The target was an SseB family protein from Erysipelotrichaceae.

Target sequence, possibly a single domain of the protein: MSEAGENIRLQKAVEQYRKKGTDEAYYAILDAVEECVRHDAEVWINGNPIPGDPDHVDPAGMEGDDGQFYMMIFSSREASNHGENQHPMLVGVRDMIATVYGTEHCAGLCIDYAFGHEVPMVTREVLEQILPEDAVDF

Starting nanobody (VHH), numbered sequentially along the chain rather than by an antibody scheme: EVQLVESGGGLVQTGDSLRLSCAASGSTSGILIMAWFRQAPGKQRELVARVTKEGTTKYADFAKVRFTISRDTAKQTVYLQMSSLRPEDTAVYYCAVNANFKRYWGQGTQVTVSS

Computed backbone of the complex, before any changes:
Amino acid sequence: MSEAGENIRLQKAVEQYRKKGTDEAYYAILDAVEECVRHDAEVWINGNPIPGDPDHVDPAGMEGDDGQFYMMIFSSREASNHGENQHPMLVGVRDMIATVYGTEHCAGLCIDYAFGHEVPMVTREVLEQILPEDAVDF
Amino acid sequence: EVQLVESGGGLVQTGDSLRLSCAASGSTSGILIMAWFRQAPGKQRELVARVTKEGTTKYADFAKVRFTISRDTAKQTVYLQMSSLRPEDTAVYYCAVNANFKRYWGQGTQVTVSS
Repeated sequence: MSEAGENIRLQKAVEQYRKKGTDEAYYAILDAVEECVRHDAEVWINGNPIPGDPDHVDPAGMEGDDGQFYMMIFSSREASNHGENQHPMLVGVRDMIATVYGTEHCAGLCIDYAFGHEVPMVTREVLEQILPEDAVDF
Repeated sequence: EVQLVESGGGLVQTGDSLRLSCAASGSTSGILIMAWFRQAPGKQRELVARVTKEGTTKYADFAKVRFTISRDTAKQTVYLQMSSLRPEDTAVYYCAVNANFKRYWGQGTQVTVSS
């Protein structure tokens, strides 16, 4: 029985990408993301409550090499421990994608951030290419 | 939690215009995207248009020319201006929002376009 937020295929795809660095390994990450969306999977994020706004949380993110902001998702609870933020939470991957599209300064997602390791980045444009239209509309 | 109330639907003639409104209430500070969907009898629900908090819009192909989505952030209200209505636009129109990692839906408002 799988646990919520434990996305094994995605975890393994990121591990392979870090070892190999090939386009094929990167495309395996994209396939795993598409699978997460098809199955309405949950992912971990690190969010920070906004003072004075108890119904809103700012997802943690990082700046990519292109100078653009990417929101962090994590393929497991353990992966989420590598961030500095202290509020791990489960969110639906479709809801996280909608948050990316609703945040104009956000260029996309990054997966399994860990200091000292390659961090795969997926732009909003790539998400539009690989996902069903209803997953990127809303 | 967000509550959505649609209004403005009704029976109109081919070629008429109609403006739909949807007011959001409750925990509205986290609303990022407001949208209109429609569902005709026997068909799947489909996006009509959506607009972000910053005003960026996306339209379905059938809506690009004839429909305009707009948003009043102060009132937390989204509008759909529909013009040159055709019988194939007959559907239940649903307001929807994405807020704080959740999707909320209104109850729908019927639009019927007669020849």

All structures, and all verdicts on whether a mutation helped, hurt or left binding alone, were computed rather than measured.

## Trial 1: N100Q

The binder's N100, in CDR3, hydrogen-bonded to the backbone of target D55. Lengthening it to glutamine left predicted binding about the same, and the starting design remained the incumbent. Q100 lay against target H56 and V57 and bonded to the V57 backbone instead. The longer amide seems to have traded one backbone partner for another of similar value.

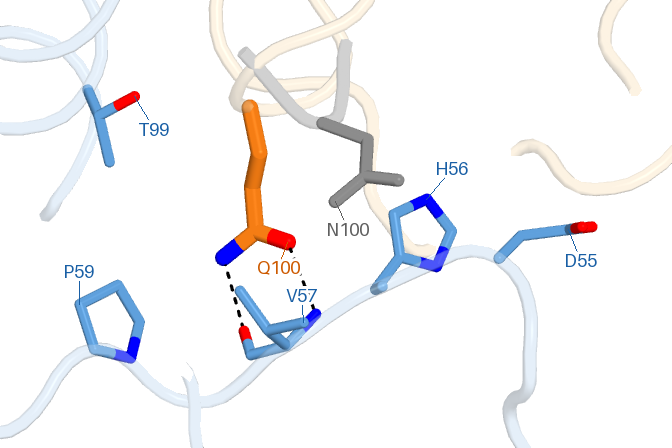
N100Q near target D55, H56, V57, P59 and T99, with the old side chain in gray, the new one in orange and target residues in blue. Each close-up shows one of several predicted models, with close polar atoms joined by dashes; the text counts only contacts that most of the models share.

## Trial 2: R103K

R103 in CDR3 formed a salt bridge with target D95, rested against target R94 and F138, and hydrogen-bonded to their backbones. The lysine variant ranked level with the incumbent and was not kept. K103 retained the salt bridge and the F138 contact but not the backbone bonds. Elsewhere, the binder's N100 lost its bond to target D55, while binder E1 and A99 gained backbone bonds to target D55 and H56, respectively. A long, positive side chain may have mattered more than arginine's particular hydrogen bonds.

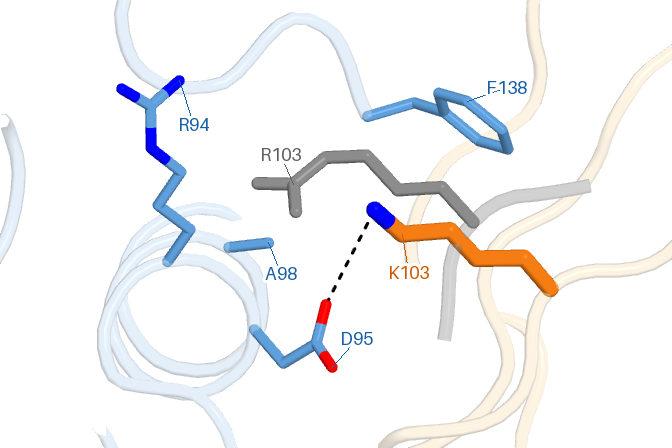
R103K with target R94, D95, A98 and F138.

## Trial 3: S29D and R50G

S29 in CDR1 only grazed target D53, while R50 in CDR2 hydrogen-bonded to the backbone of target D137. Together, S29D and R50G were predicted to weaken binding, and both were dropped. The model could not place this variant on the target with confidence. Aspartate may have been repelled by D53, and glycine removed the arginine's reach, but the trial could not separate these effects.

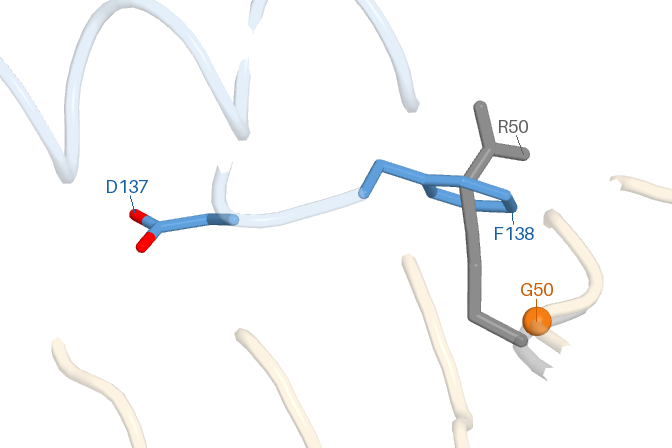
R50G with target D137 and F138.

## Trial 4: R50L

Binder R50, with its bond to the target D137 backbone, was next changed alone, to leucine. The variant came out behind in the prediction, so the incumbent stood. Again no reliable bound arrangement emerged. Leucine has neither charge nor a side-chain hydrogen-bond donor, which plausibly made it a poor partner for the acidic end of the target chain.

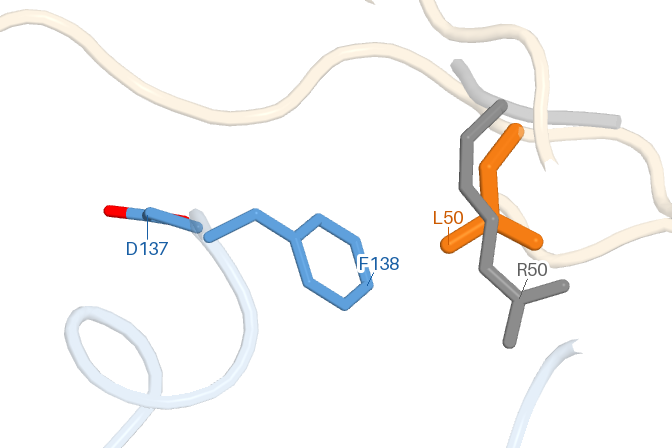
R50L with target D137 and F138.

## Trial 5: F101L

F101 in CDR3 sat in a largely hydrophobic patch formed by target I45, V57, P59, M89, V91, M96 and T99. Leucine here was predicted to strengthen binding, and F101L became the incumbent.

L101 touched less of the patch, keeping V57, P59, V91 and T99. Meanwhile binder R50 gained contact with target Y101, a salt bridge to target E128 and a bond to the target F138 backbone, and binder L47 and K58 lost their hold on target D137. A smaller nonpolar side chain may have let the nanobody settle more comfortably, although the contacts did not establish the cause.

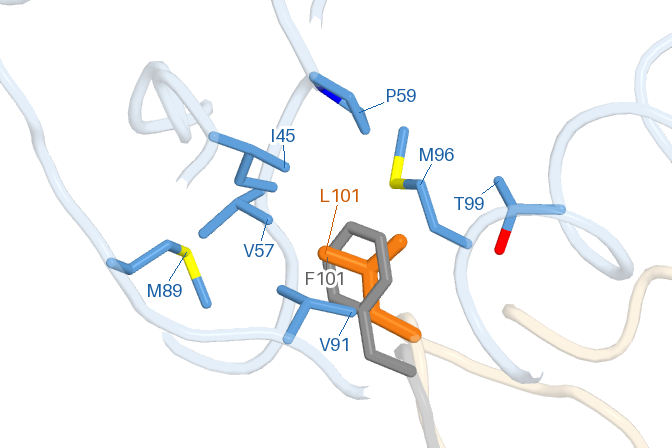
F101L with target I45, V57, P59, M89, V91, M96 and T99.

## Trial 6: N98I

The binder's N98, in CDR3, lay against target A98 and F138. With isoleucine in its place, the design ranked better, and N98I was carried forward alongside F101L. I98 touched the same residues, so the likely gain was chemical: a hydrocarbon suits a methyl group and an aromatic ring better than an amide, which is costly to bury without hydrogen-bond partners. Binder N100 also gained a bond to the target V57 backbone, while binder R50 lost its salt bridge to target E128 and binder R103 moved off target R94.

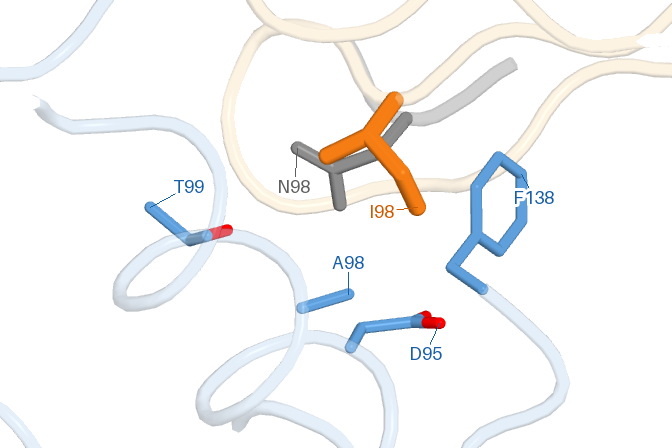
N98I with target D95, A98, T99 and F138.

## Trial 7: K58F

In the incumbent, K58 of CDR2 rested against target E133. Phenylalanine made the design less likely to bind, by the model, and was discarded. F58 found no lasting contact with the target. Lysine probably complemented this acidic stretch even without a salt bridge, whereas an aromatic ring had little to gain there.

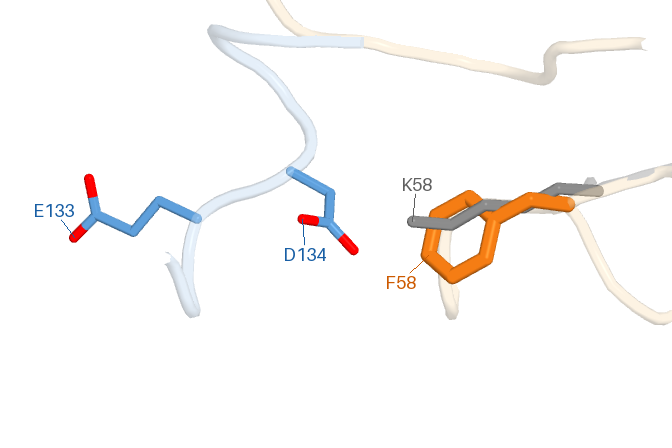
K58F with target E133 and D134.

## Trial 8: T56N

T56 in CDR2 made only glancing contact with target E104. Predicted binding was essentially unchanged with asparagine, and the incumbent kept its threonine. N56 had no consistent target partner. Exchanging small polar residues at the edge of the interface apparently cost little and offered little.

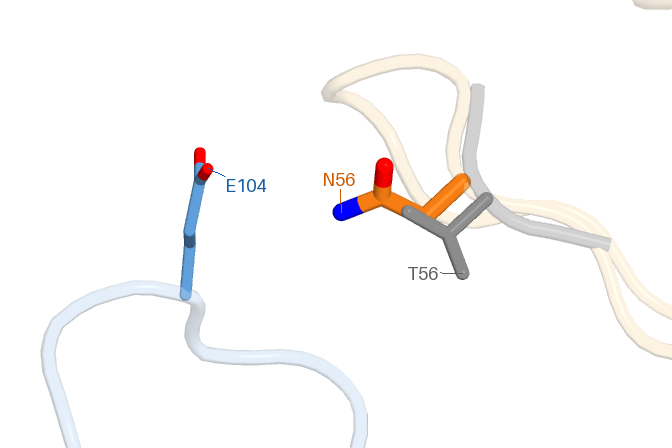
T56N with target E104.

## Trial 9: E54Y

E54 in CDR2 lay against target E104, putting like charges close together. The tyrosine variant ranked far worse and was rejected. Y54 still touched E104, and the apparent repulsion was gone, so the contacts did not explain the result. The bulky ring may have suited the CDR2 loop poorly.

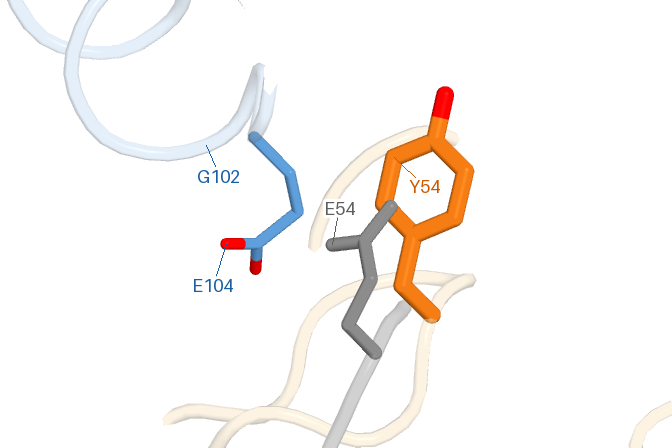
E54Y with target G102 and E104.

## Trial 10: R50P

By now binder R50 both leaned on target F138 and hydrogen-bonded to its backbone. Proline was predicted to weaken binding greatly, and arginine stayed.

P50 kept the F138 contact but lost the hydrogen bond. Binder A96 lost touch with F138, and binder R103 lost its packing on target D95 and its bond to the target V136 backbone. New contacts from binder I33 to target A98 and from binder L47 to F138 did not compensate. Like glycine and leucine, proline lacks arginine's charge and donors, the probable common problem, and it may also have distorted the binder's strand.

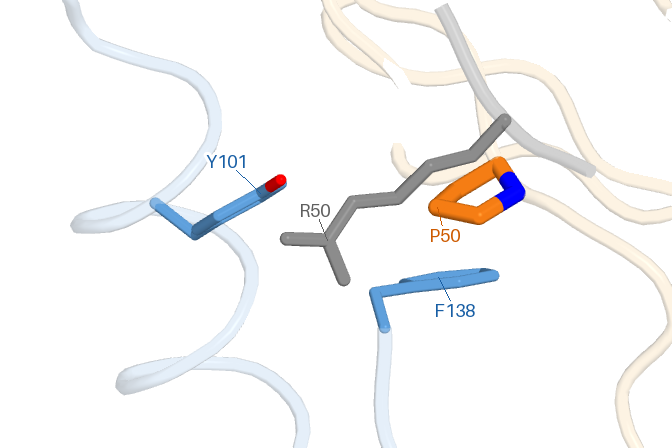
R50P with target Y101 and F138.

## Trial 11: I33Y

I33 in CDR1 fitted against target G102 and F138. With tyrosine, predicted binding was much weaker, and the mutation was not retained. The model gave no trustworthy placement for the complex. A target glycine allows a very close approach, so a large ring here probably had no room.

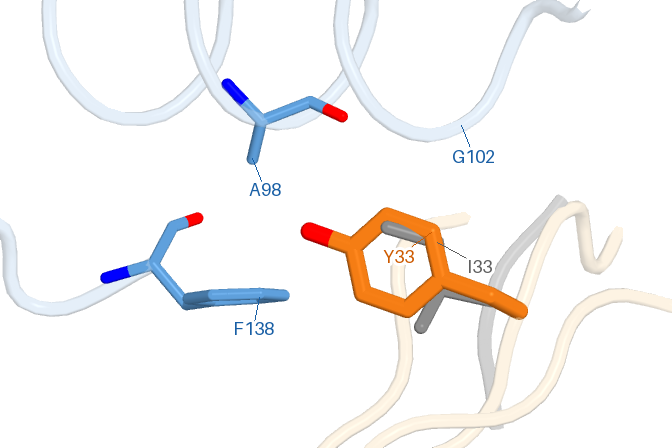
I33Y with target A98, G102 and F138.

## Trial 12: L101Y

Binder L101 nestled among target V57, P59, M89, V91 and T99. Tyrosine came out far behind in the prediction, leaving the incumbent in place. No dependable binding geometry was found. Phenylalanine had fitted this patch, though it ranked below leucine, so tyrosine likely combined excess bulk with a hydroxyl that was hard to bury.

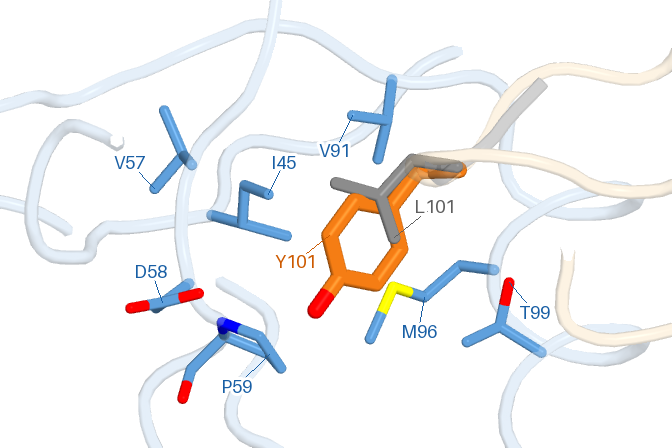
L101Y with target I45, V57, D58, P59, V91, M96 and T99.

## Trial 13: L32K and I33V

In CDR1, L32 touched target T99 and G102, and I33 touched target G102 and F138. Changing them to lysine and valine made the design much less likely to bind, by the model, and neither mutation was kept.

K32 merely brushed target G102 and T103, while V33 kept the isoleucine's partners. Binder T56 gained a hydrogen bond to target E104, and binder R103 shifted its packing from target D95 to A98. Lysine may have fitted poorly against this uncharged surface, or valine may have filled its space less well. Neither was tested alone.

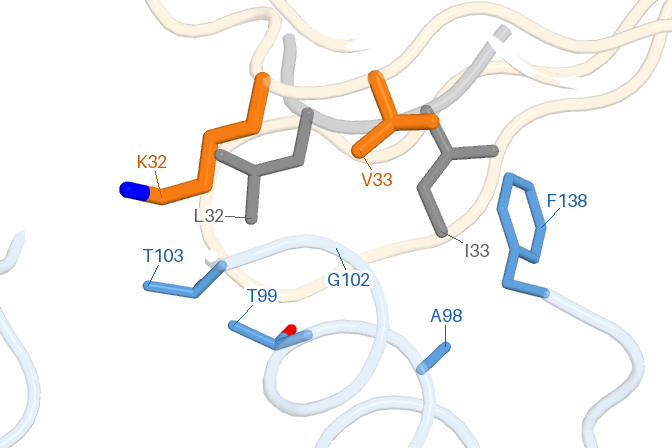
L32K and I33V with target A98, T99, G102, T103 and F138.

## Trial 14: V97I and I98W

In CDR3, V97 scarcely reached target F138, while I98 sat against target A98 and F138. The combination of V97I and I98W ranked far worse than the incumbent and was set aside. I97 made no stable contact, and W98 kept only A98. Binder I33 and A35 also lost F138, and binder R50 lost its bond to that residue's backbone. The large indole may have pushed F138 out of its seat, though a contribution from V97I could not be excluded.

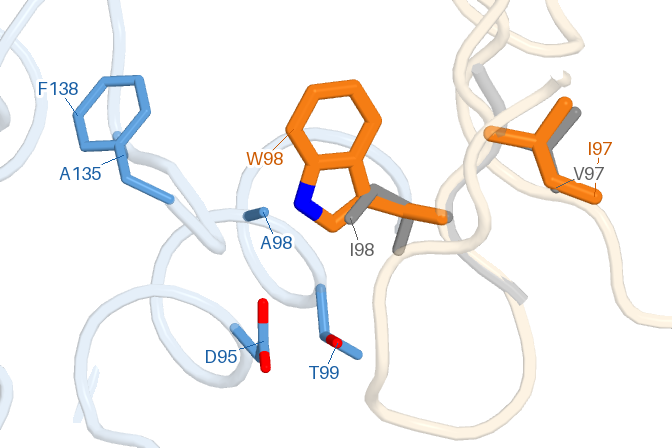
V97I and I98W with target D95, A98, T99, A135 and F138.

## Trial 15: R103V

In the incumbent, R103 formed salt bridges with target D95 and D137, lay against D95 and F138, and bonded to the target V136 backbone. Valine was predicted to weaken binding sharply and was not adopted.

V103 touched F138 and bonded to D95 through its own backbone, but the salt bridges were gone. Binder L32 came away from target T99 and G102, and binder F37 from target D137, while binder G30 gained a backbone bond to target H56. Since lysine had been tolerated earlier, the loss of a long, positive side chain was the likely cause.

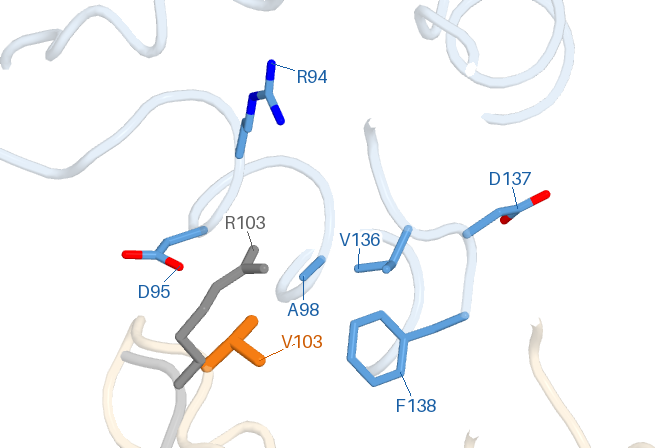
R103V with target R94, D95, A98, V136, D137 and F138.

## Trial 16: L101N

Binder L101, in its patch of target V57, P59, M89, V91 and T99, was changed to asparagine. Predicted binding was far weaker, so leucine remained. The model could not settle on a bound structure. Asparagine is close to leucine in size but polar, which suggested that the site needed hydrophobic character as well as modest bulk.

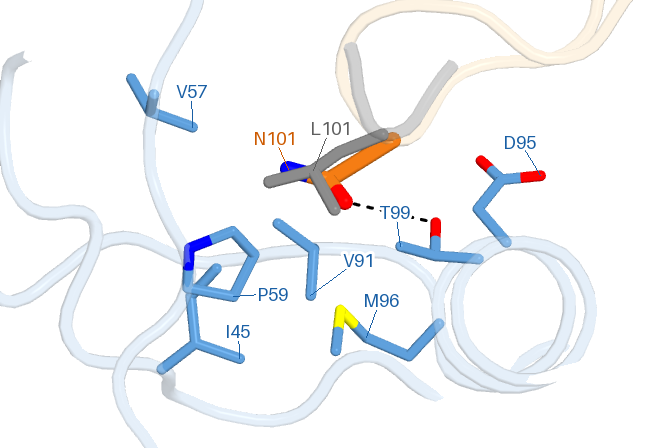
L101N with target I45, V57, P59, V91, D95, M96 and T99.

## Trial 17: R103N

Binder R103, which bridged target D95 and D137 and contacted V136 and F138, was replaced with asparagine. The variant came out far behind in the prediction, and the incumbent was unchanged. Its position on the target was too uncertain to yield contacts. Taken with the lysine and valine results, this implied that a short, neutral side chain, polar or not, could not stand in for a long cation.

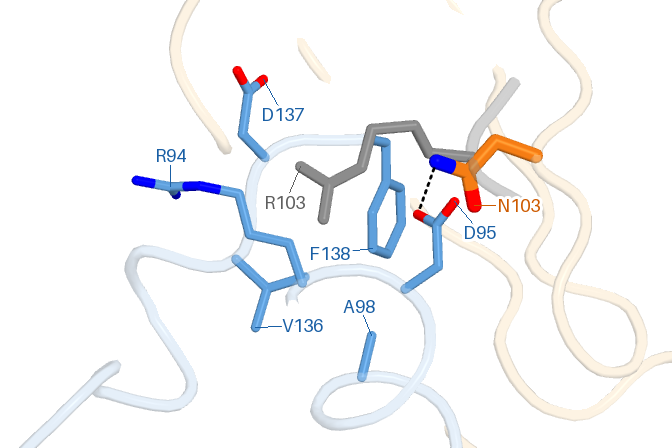
R103N with target R94, D95, A98, V136, D137 and F138.

## Trial 18: S27K and L32N

In CDR1, S27 only skimmed target D55 and H56, while L32 lay against target T99 and G102. Together, S27K and L32N were predicted to strengthen binding, and the pair joined the incumbent.

K27 rested on D55 and formed a salt bridge with it. N32 kept the G102 contact and hydrogen-bonded to target T103. Binder T52 and T56 also gained hydrogen bonds to target E104, and binder I98 reached target D95. Both new side chains appeared well matched to their polar partners, but neither could be credited separately.

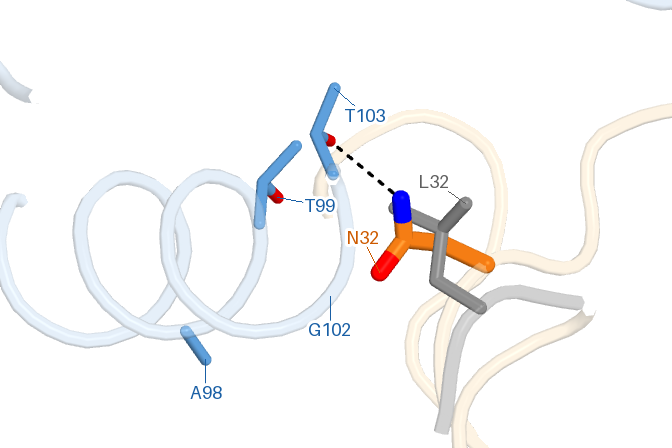
L32N with target A98, T99, G102 and T103.

## The final design

The best design carried S27K, L32N, N98I and F101L. It ranked far better than the starting nanobody, and its interface was modelled with confidence.

Final sequence: EVQLVESGGGLVQTGDSLRLSCAASGKTSGINIMAWFRQAPGKQRELVARVTKEGTTKYADFAKVRFTISRDTAKQTVYLQMSSLRPEDTAVYYCAVIANLKRYWGQGTQVTVSS

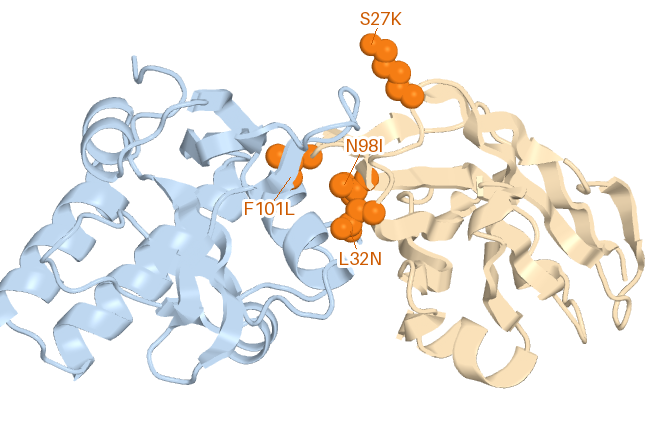
The whole final complex, with the target in pale blue, the binder in pale orange and the side chains that differ from the start as orange spheres.

## What the target wants

The predictions favored a close, mostly nonpolar seat for target F138, built from binder I33, A35, F37, A96 and I98. Isoleucine was preferred to asparagine at binder position 98. At binder position 101, facing target P59, V91 and T99, they favored a medium-sized hydrophobic side chain: leucine ranked above phenylalanine, and far above tyrosine or asparagine.

Around these nonpolar contacts, the model favored long, positive side chains: arginine at binder position 50 for the end of the target chain, arginine or lysine at 103 for target D95, and lysine at 58 near target E133. At the rim, it favored K27 and N32 as a pair, meeting target D55 and T103. Binder positions 56 and 100 each tolerated a conservative polar swap.

The predictions argued against neutral replacements at binder positions 50 and 103, and against large aromatics beside target F138, as in I33Y and in I98W combined with V97I. They also disfavored the aromatic substitutions tried at binder positions 54 and 58, even where one removed an apparent charge clash.